# A nanobody against the helical face of YaaL

The site considered here on YaaL, an uncharacterized protein from Bacillus subtilis, is a helical surface where aromatic and aliphatic side chains lie among lysines and glutamates. A binder has to displace water from this mixed surface without leaving buried charges unpaired. All structures and outcomes below are computed, and statements about binding describe the predicted quality of an interface, untested by experiment.

Target sequence: MGFLRKKTLRREFDEKLTEQLFKQKEEWNRQKKLVEKSLEPSAEVLYELKVAEAKYFFYLREAKQRNLKISRWK

Starting nanobody: DVQLVESGGGLVQPGGSLRLSCAASGFTSSIIVMGWFRQAPGKEREFIGAITIAIGSTYYAISERGRFTISRDNSKNTLYLQMNSLRPEDTAVYYCAAVAPTRNYSAPDGFRIYWGQGTLVTVSS

In silico complex, binder last:
Amino acid sequence: MGFLRKKTLRREFDEKLTEQLFKQKEEWNRQKKLVEKSLEPSAEVLYELKVAEAKYFFYLREAKQRNLKISRWK
Amino acid sequence: DVQLVESGGGLVQPGGSLRLSCAASGFTSSIIVMGWFRQAPGKEREFIGAITIAIGSTYYAISERGRFTISRDNSKNTLYLQMNSLRPEDTAVYYCAAVAPTRNYSAPDGFRIYWGQGTLVTVSS
């Protein structure tokens, strides 16, 4: 039970990582579109866009480092 | 424990310069963004600028463009804020911030903003 529980927790972590990768890609794209349509975006809005970008690339690097098979983007 | 420790604040005359440092420690996951904020008495916390760690891109609030420069030392996990041509209006507590993943991505988007305790900068004759 303890050994199998550790493997189950690893699977759940990888699934959570995959979900966040797609969510953050969508969020980054959404914010890019909002900023592109804005005439004068505030400094805070631009900061949030850069944070969203950084979150997406973090998840992308983590997925690559863990050799996750992400069928939806291949 | 996760810590951000600012240093380099102090009293400076108008027109002077200061360099603030922020040492990050205890982060087990990669920091993705580091930035500087400030809060003057009676005002809301104000964004100054930030750097994305993986790419090294910097971006600044328009009002601070040209006077403030953000840089980092990759080998020491240290963020810097070089402030030039200081004015009395720059008097504030300056805060370092870091965006980093939470353990097991427990936050809704898996990240949290971590804050330092601040360092006081006083610009006065």
């Amino acid at each position: 039970m303890g050994f199998l529980r550790k493997k189950t927790l690893r699977r759940e972590f990888d699934e959570k990582l995959t979900e966040q990768l797609f969510k953050q890609k969508e969020e980054w794209n959404r914010q890019k579109k909002l900023v592109e349509k804005s005439l004068e975006p505030s400094a805070e809005v631009l900061y949030e866009l850069k944070v969203a970008e950084a979150k997406y690339f973090f998840y992308l690097r983590e997925a690559k480092q863990r050799n996750l098979k992400i069928s939806r983007w291949k | 424990d996760v810590q951000l420790v600012e240093s380099g604040g102090g009293l400076v005359q108008p027109g002077g310069s200061l360099r603030l440092s922020c040492a990050a420690s205890g982060f087990t996951s990669s920091i993705i963004v580091m930035g500087w904020f400030r809060q003057a008495p009676g005002k809301e916390r104000e964004f100054i600028g930030a750097i994305t760690i993986a790419i090294g891109s910097t971006y600044y609030a328009i009002s601070e463009r040209g006077r403030f420069t953000i840089s980092r030392d990759n080998s020491k996990n240290t963020l810097y804020l070089q402030m030039n041509s200081l004015r009395p209006e720059d008097t504030a507590v300056y805060y370092c911030a870091a965006v980093a993943p939470t353990r097991n991505y427990s936050a809704p988007d898996g990240f949290r903003i971590y804050w330092g305790q601040g360092t006081l900068v006083t610009v006065s004759s």

Residues are numbered sequentially along each chain, not by an antibody scheme. Substitutions are always in the binder, and each variant is compared with the template, the best design so far.

## CDR1 and the neighbouring loops

What happens when V33L in CDR1 is paired with S106L in CDR3? The pair is predicted to be neutral, and the template stays. L33 touches target V51, as valine does. Where serine has no stable contact, L106 lies against target F13, K16, L17 and Q20, with a backbone hydrogen bond to Q20. Binder Y105 loses F13 and L17, however, so the gain may be partly an exchange.

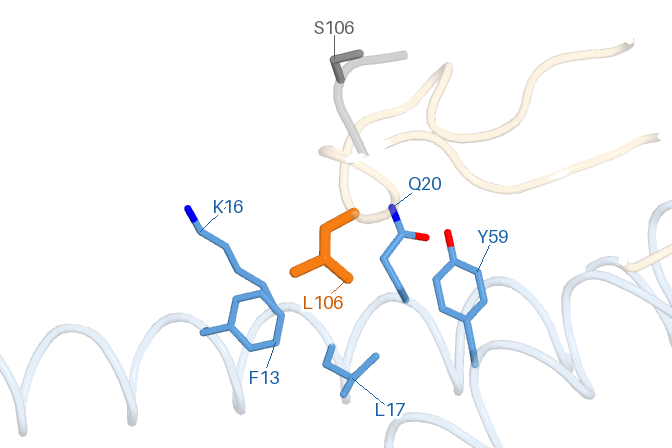
S106L near target F13, K16, L17, Q20 and Y59, with the old binder overlaid on the new pose, the old side chain gray, the new one orange and target residues blue. Here and below, any dashes link polar atoms that lie close in one sampled model; some don't hold up in repeat predictions, and the text doesn't count them.

How does V33L fare with T52I in CDR2? This variant probably scores below the template and is set aside. L33 adds target K50 and A54, while I52 meets target K50, E53 and A54, where threonine only grazes K50. Binder A50 loses target Y47, but the contacts offer no clear explanation.

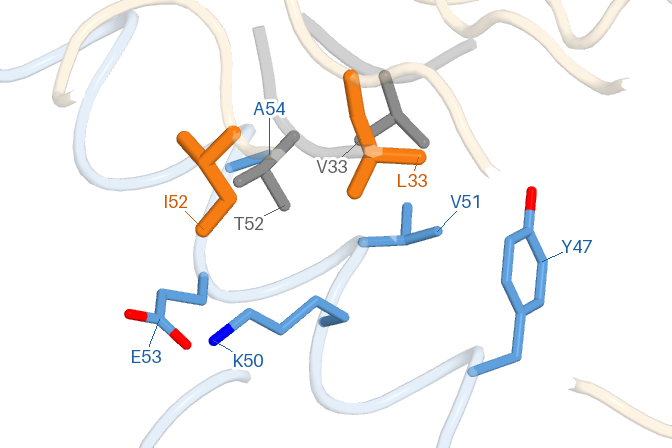
V33L and T52I with target Y47, K50, V51, E53 and A54.

And V33L with F111H in CDR3? By the model, this variant is far less likely to bind, and it cannot be placed reliably on the target. In the template, F111 rests against target K55, F58 and Y59. A smaller, more polar histidine plausibly suits that aromatic patch poorly, although its effect is not isolated.

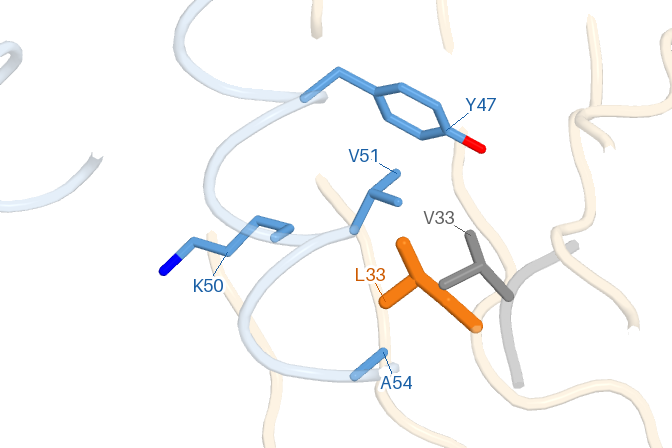
V33L with target Y47, K50, V51 and A54.

## The middle of CDR3 and the edge of CDR2

What does A54V in CDR2 do together with S106L? The variant scores slightly above the template and replaces it. Position 54 only brushes target R61, before and after. L106 covers target F13, K16 and L17 and makes a backbone hydrogen bond to Q20, again taking over F13 and L17 from binder Y105. Binder I55 also gains target F57. Extra nonpolar burial may explain the small advance.

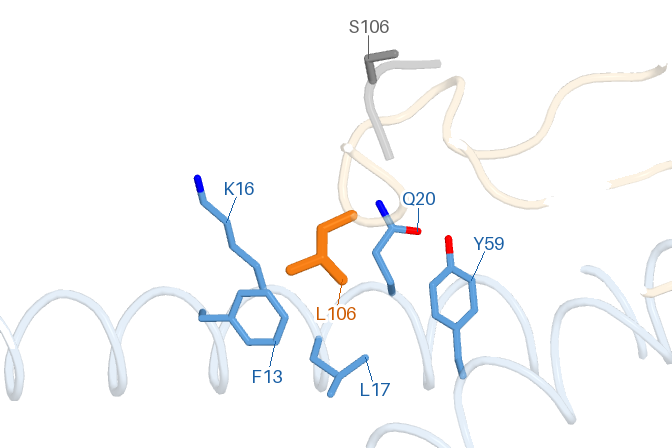
S106L with target F13, K16, L17, Q20 and Y59, the old binder overlaid on the new pose.

How do Y105I and I113M, both in CDR3, compare? They score about level with the template and are not kept. I105 preserves tyrosine's packing against target F58 and Y59 and its backbone hydrogen bond to Y59, but gives up the hydrogen bond to target E62. M113 settles against target Y47, which isoleucine hardly reaches. The loss and gain may cancel, or both may be small.

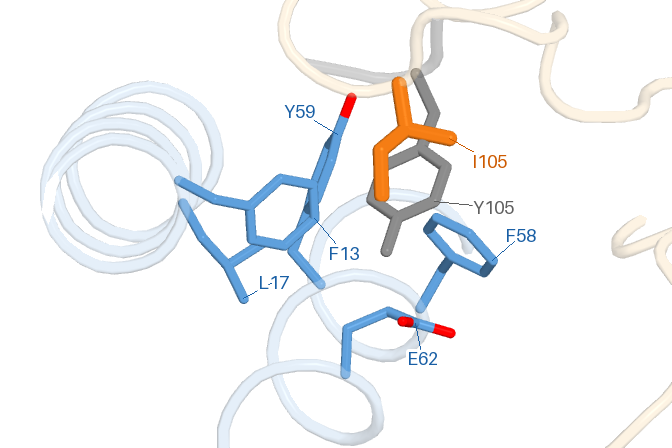
Y105I with target F13, L17, F58, Y59 and E62.

What follows from placing charges in CDR3 with L106K and F111E? The variant is predicted to bind far more weakly, and no dependable complex emerges. The template's leucine covers target F13, K16 and L17, and its phenylalanine covers target K55, F58 and Y59. Burying charges on these largely nonpolar patches is probably costly, though either substitution could dominate.

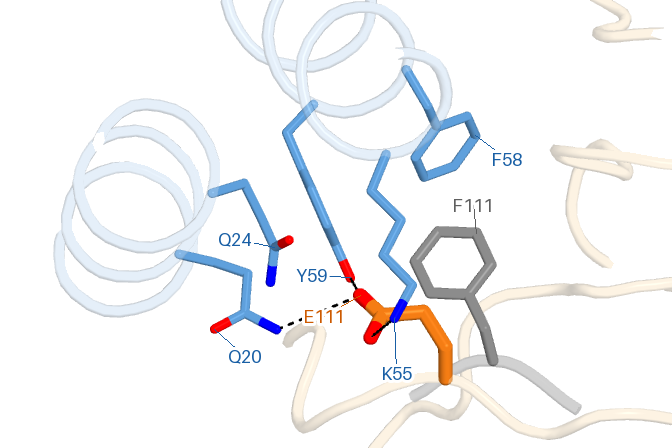
F111E with target Q20, Q24, K55, F58 and Y59.

What about V54D in CDR2 with Y105H in CDR3? The combination is predicted to be deleterious. D54 forms a salt bridge with target R61, which valine only skims, but H105 keeps none of tyrosine's contacts with target F58, Y59 and E62. Binder L106 also loses target F13 and K16. The lost packing seems to outweigh both that salt bridge and another gained between binder D109 and target K55.

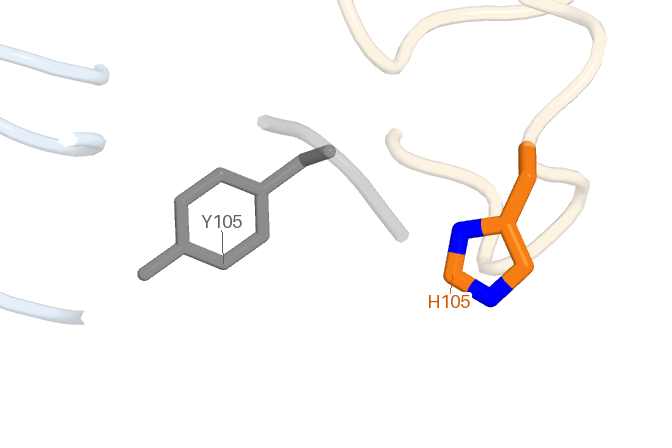
Y105H, the old binder overlaid on the new pose, with no target residue near enough to draw.

## CDR2 and the flanks of CDR3

What is the effect of I55D in CDR2 with I113Y in CDR3? This variant is predicted to bind more tightly and becomes the template. D55 gives up isoleucine's contact with target F57 and finds no lasting partner. Y113 turns a marginal contact into packing against target Y47, E48 and V51, with hydrogen bonds to E48 and K55. Binder T52 also gains a hydrogen bond to target K50. Tyrosine's ring and hydroxyl suit this mixed patch and plausibly drive the gain, but neither substitution is tested alone.

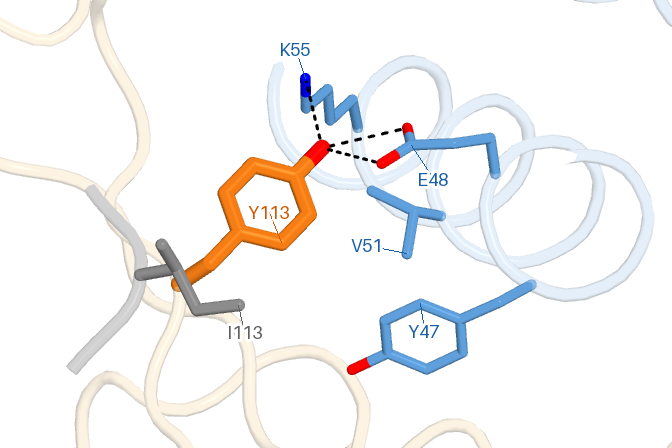
I113Y with target Y47, E48, V51 and K55.

Does V33L with P101A in CDR3 change the picture? By the model, the variant is about as likely to bind, so the template stands. L33 adds target A54 to V51, and A101 touches target F58 as proline does. Small gains elsewhere may be offset by losses, including binder L106's backbone hydrogen bond to target Q20.

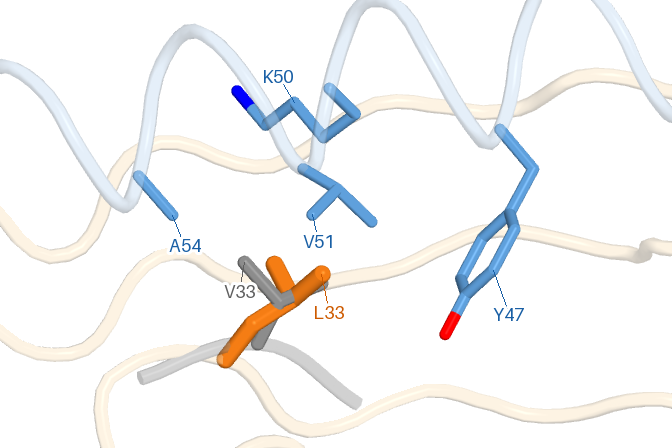
V33L beside target Y47, K50, V51 and A54.

Where do V54G in CDR2 and N104D in CDR3 lead? The variant scores far below the template and has no trustworthy placement. In this template V54 leans on target R61, while N104 has no persistent target contact. Glycine may loosen CDR2, or the new charge may disturb CDR3, but the contacts alone do not explain so large a drop.

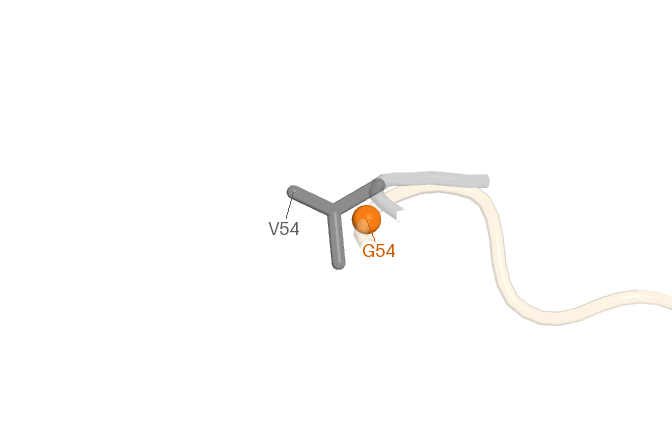
V54G, the old binder overlaid on the new pose, with no target residue within drawing range.

How does CDR2 respond to T52I and V54I? Weaker binding is predicted. I54 touches target R61 just as valine does, whereas I52 loses threonine's hydrogen bond to target K50 and scarcely reaches that residue. Binder V33 and V99 also lose target V51. A polar contact appears to be surrendered without packing in return.

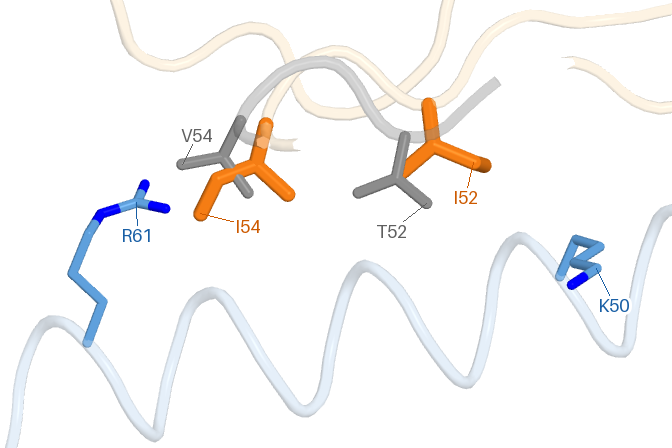
V54I and T52I with target K50 and R61.

What comes of two aromatic substitutions, S57W in CDR2 and A107Y in CDR3? Together they make binding less likely, by the model. W57 lies against target K50 in place of serine's hydrogen bond. Y107 reaches target K16, whereas alanine just grazes Q20. Hydrogen bonds from binder T52 to target K50 and from binder Y113 to target E48 also disappear, suggesting that the bulk disturbs polar pairings.

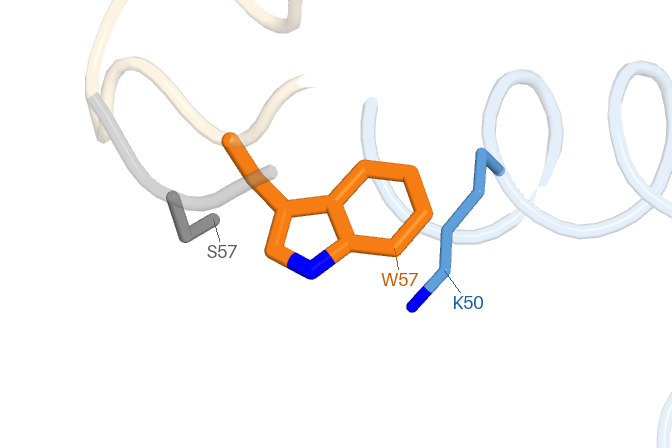
S57W with target K50.

## The surfaces around target A54 and F58

What do V33L and T52I do on the present template? They are predicted to be beneficial, and both are carried forward. L33 extends from target V51 to Y47, K50 and A54. I52 trades the hydrogen bond to target K50 for packing against E53 and A54, and binder L106 gains packing against target Q20 and Y59. The same pair probably scores below the starting design, so its value seems to depend on the substitutions adopted since.

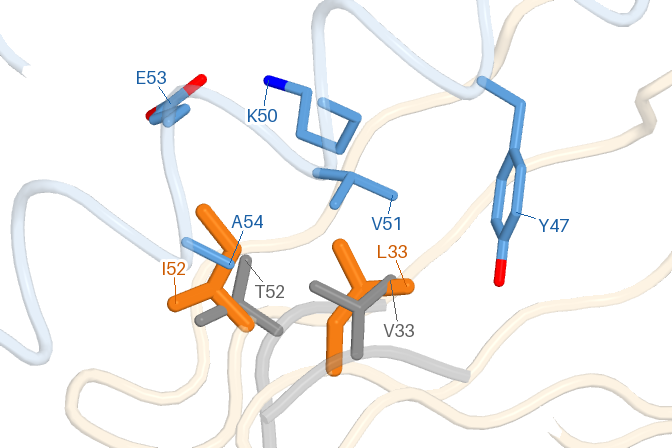
V33L and T52I beside target Y47, K50, V51, E53 and A54.

What results from P101I with L106S, which returns serine to that CDR3 position? The pair is predicted to be strongly deleterious and is not kept. I101 adds target Y59 to F58, but S106 holds none of leucine's contacts with target F13, K16, L17, Q20 and Y59. The binder shifts, separating L33 from target A54 and I52 from target E53. Losing the leucine is a plausible cause, though replacing proline may also reshape the loop.

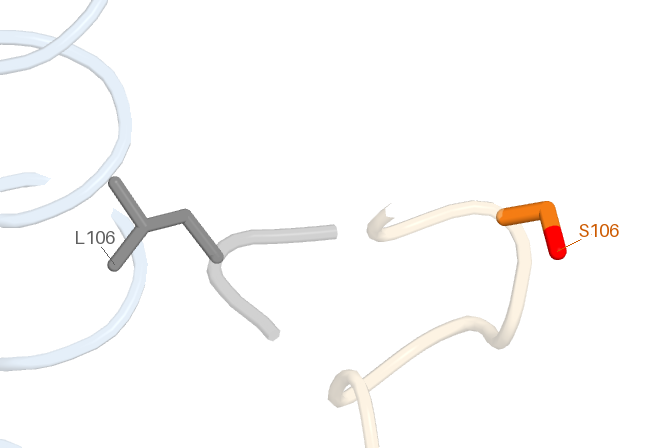
L106S, the old binder overlaid on the new pose, with no target residue close enough to show.

## What the target asks of a binder

The best design carries V33L, T52I, A54V, I55D, S106L and I113Y. It scores far above the start, with a confidently predicted interface.

Its sequence: DVQLVESGGGLVQPGGSLRLSCAASGFTSSIILMGWFRQAPGKEREFIGAIIIVDGSTYYAISERGRFTISRDNSKNTLYLQMNSLRPEDTAVYYCAAVAPTRNYLAPDGFRYYWGQGTLVTVSS

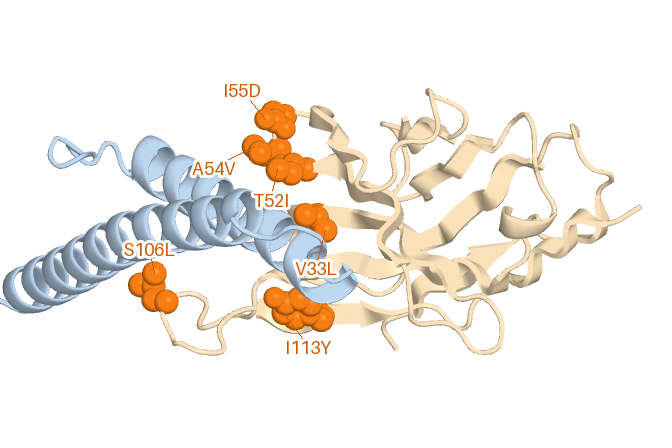
The whole final complex, with the target pale blue, the binder pale orange and side chains that differ from the start as orange spheres.

The predictions favor broad nonpolar coverage by CDR3: leucine at 106 against target F13, K16 and L17, and phenylalanine at 111 against target K55, F58 and Y59. Position 105 appears to need a sizeable hydrophobic side chain on target F58 and Y59, with tyrosine and isoleucine both serving. Tyrosine at 113 combines packing against target Y47 and V51 with a hydrogen bond to E48.

Binder I32, L33 and I52 surround target A54, although the last two are favored only together and on the later template. Framework F37 and F47 cover target Y47.

The predictions disfavor variants with charged or polar replacements at 106 or 111, histidine at 105, added bulk at 57 and 107, or V54G with N104D. Because the substitutions come in pairs, these preferences remain inferences, and an added contact or salt bridge should be weighed against what is lost elsewhere.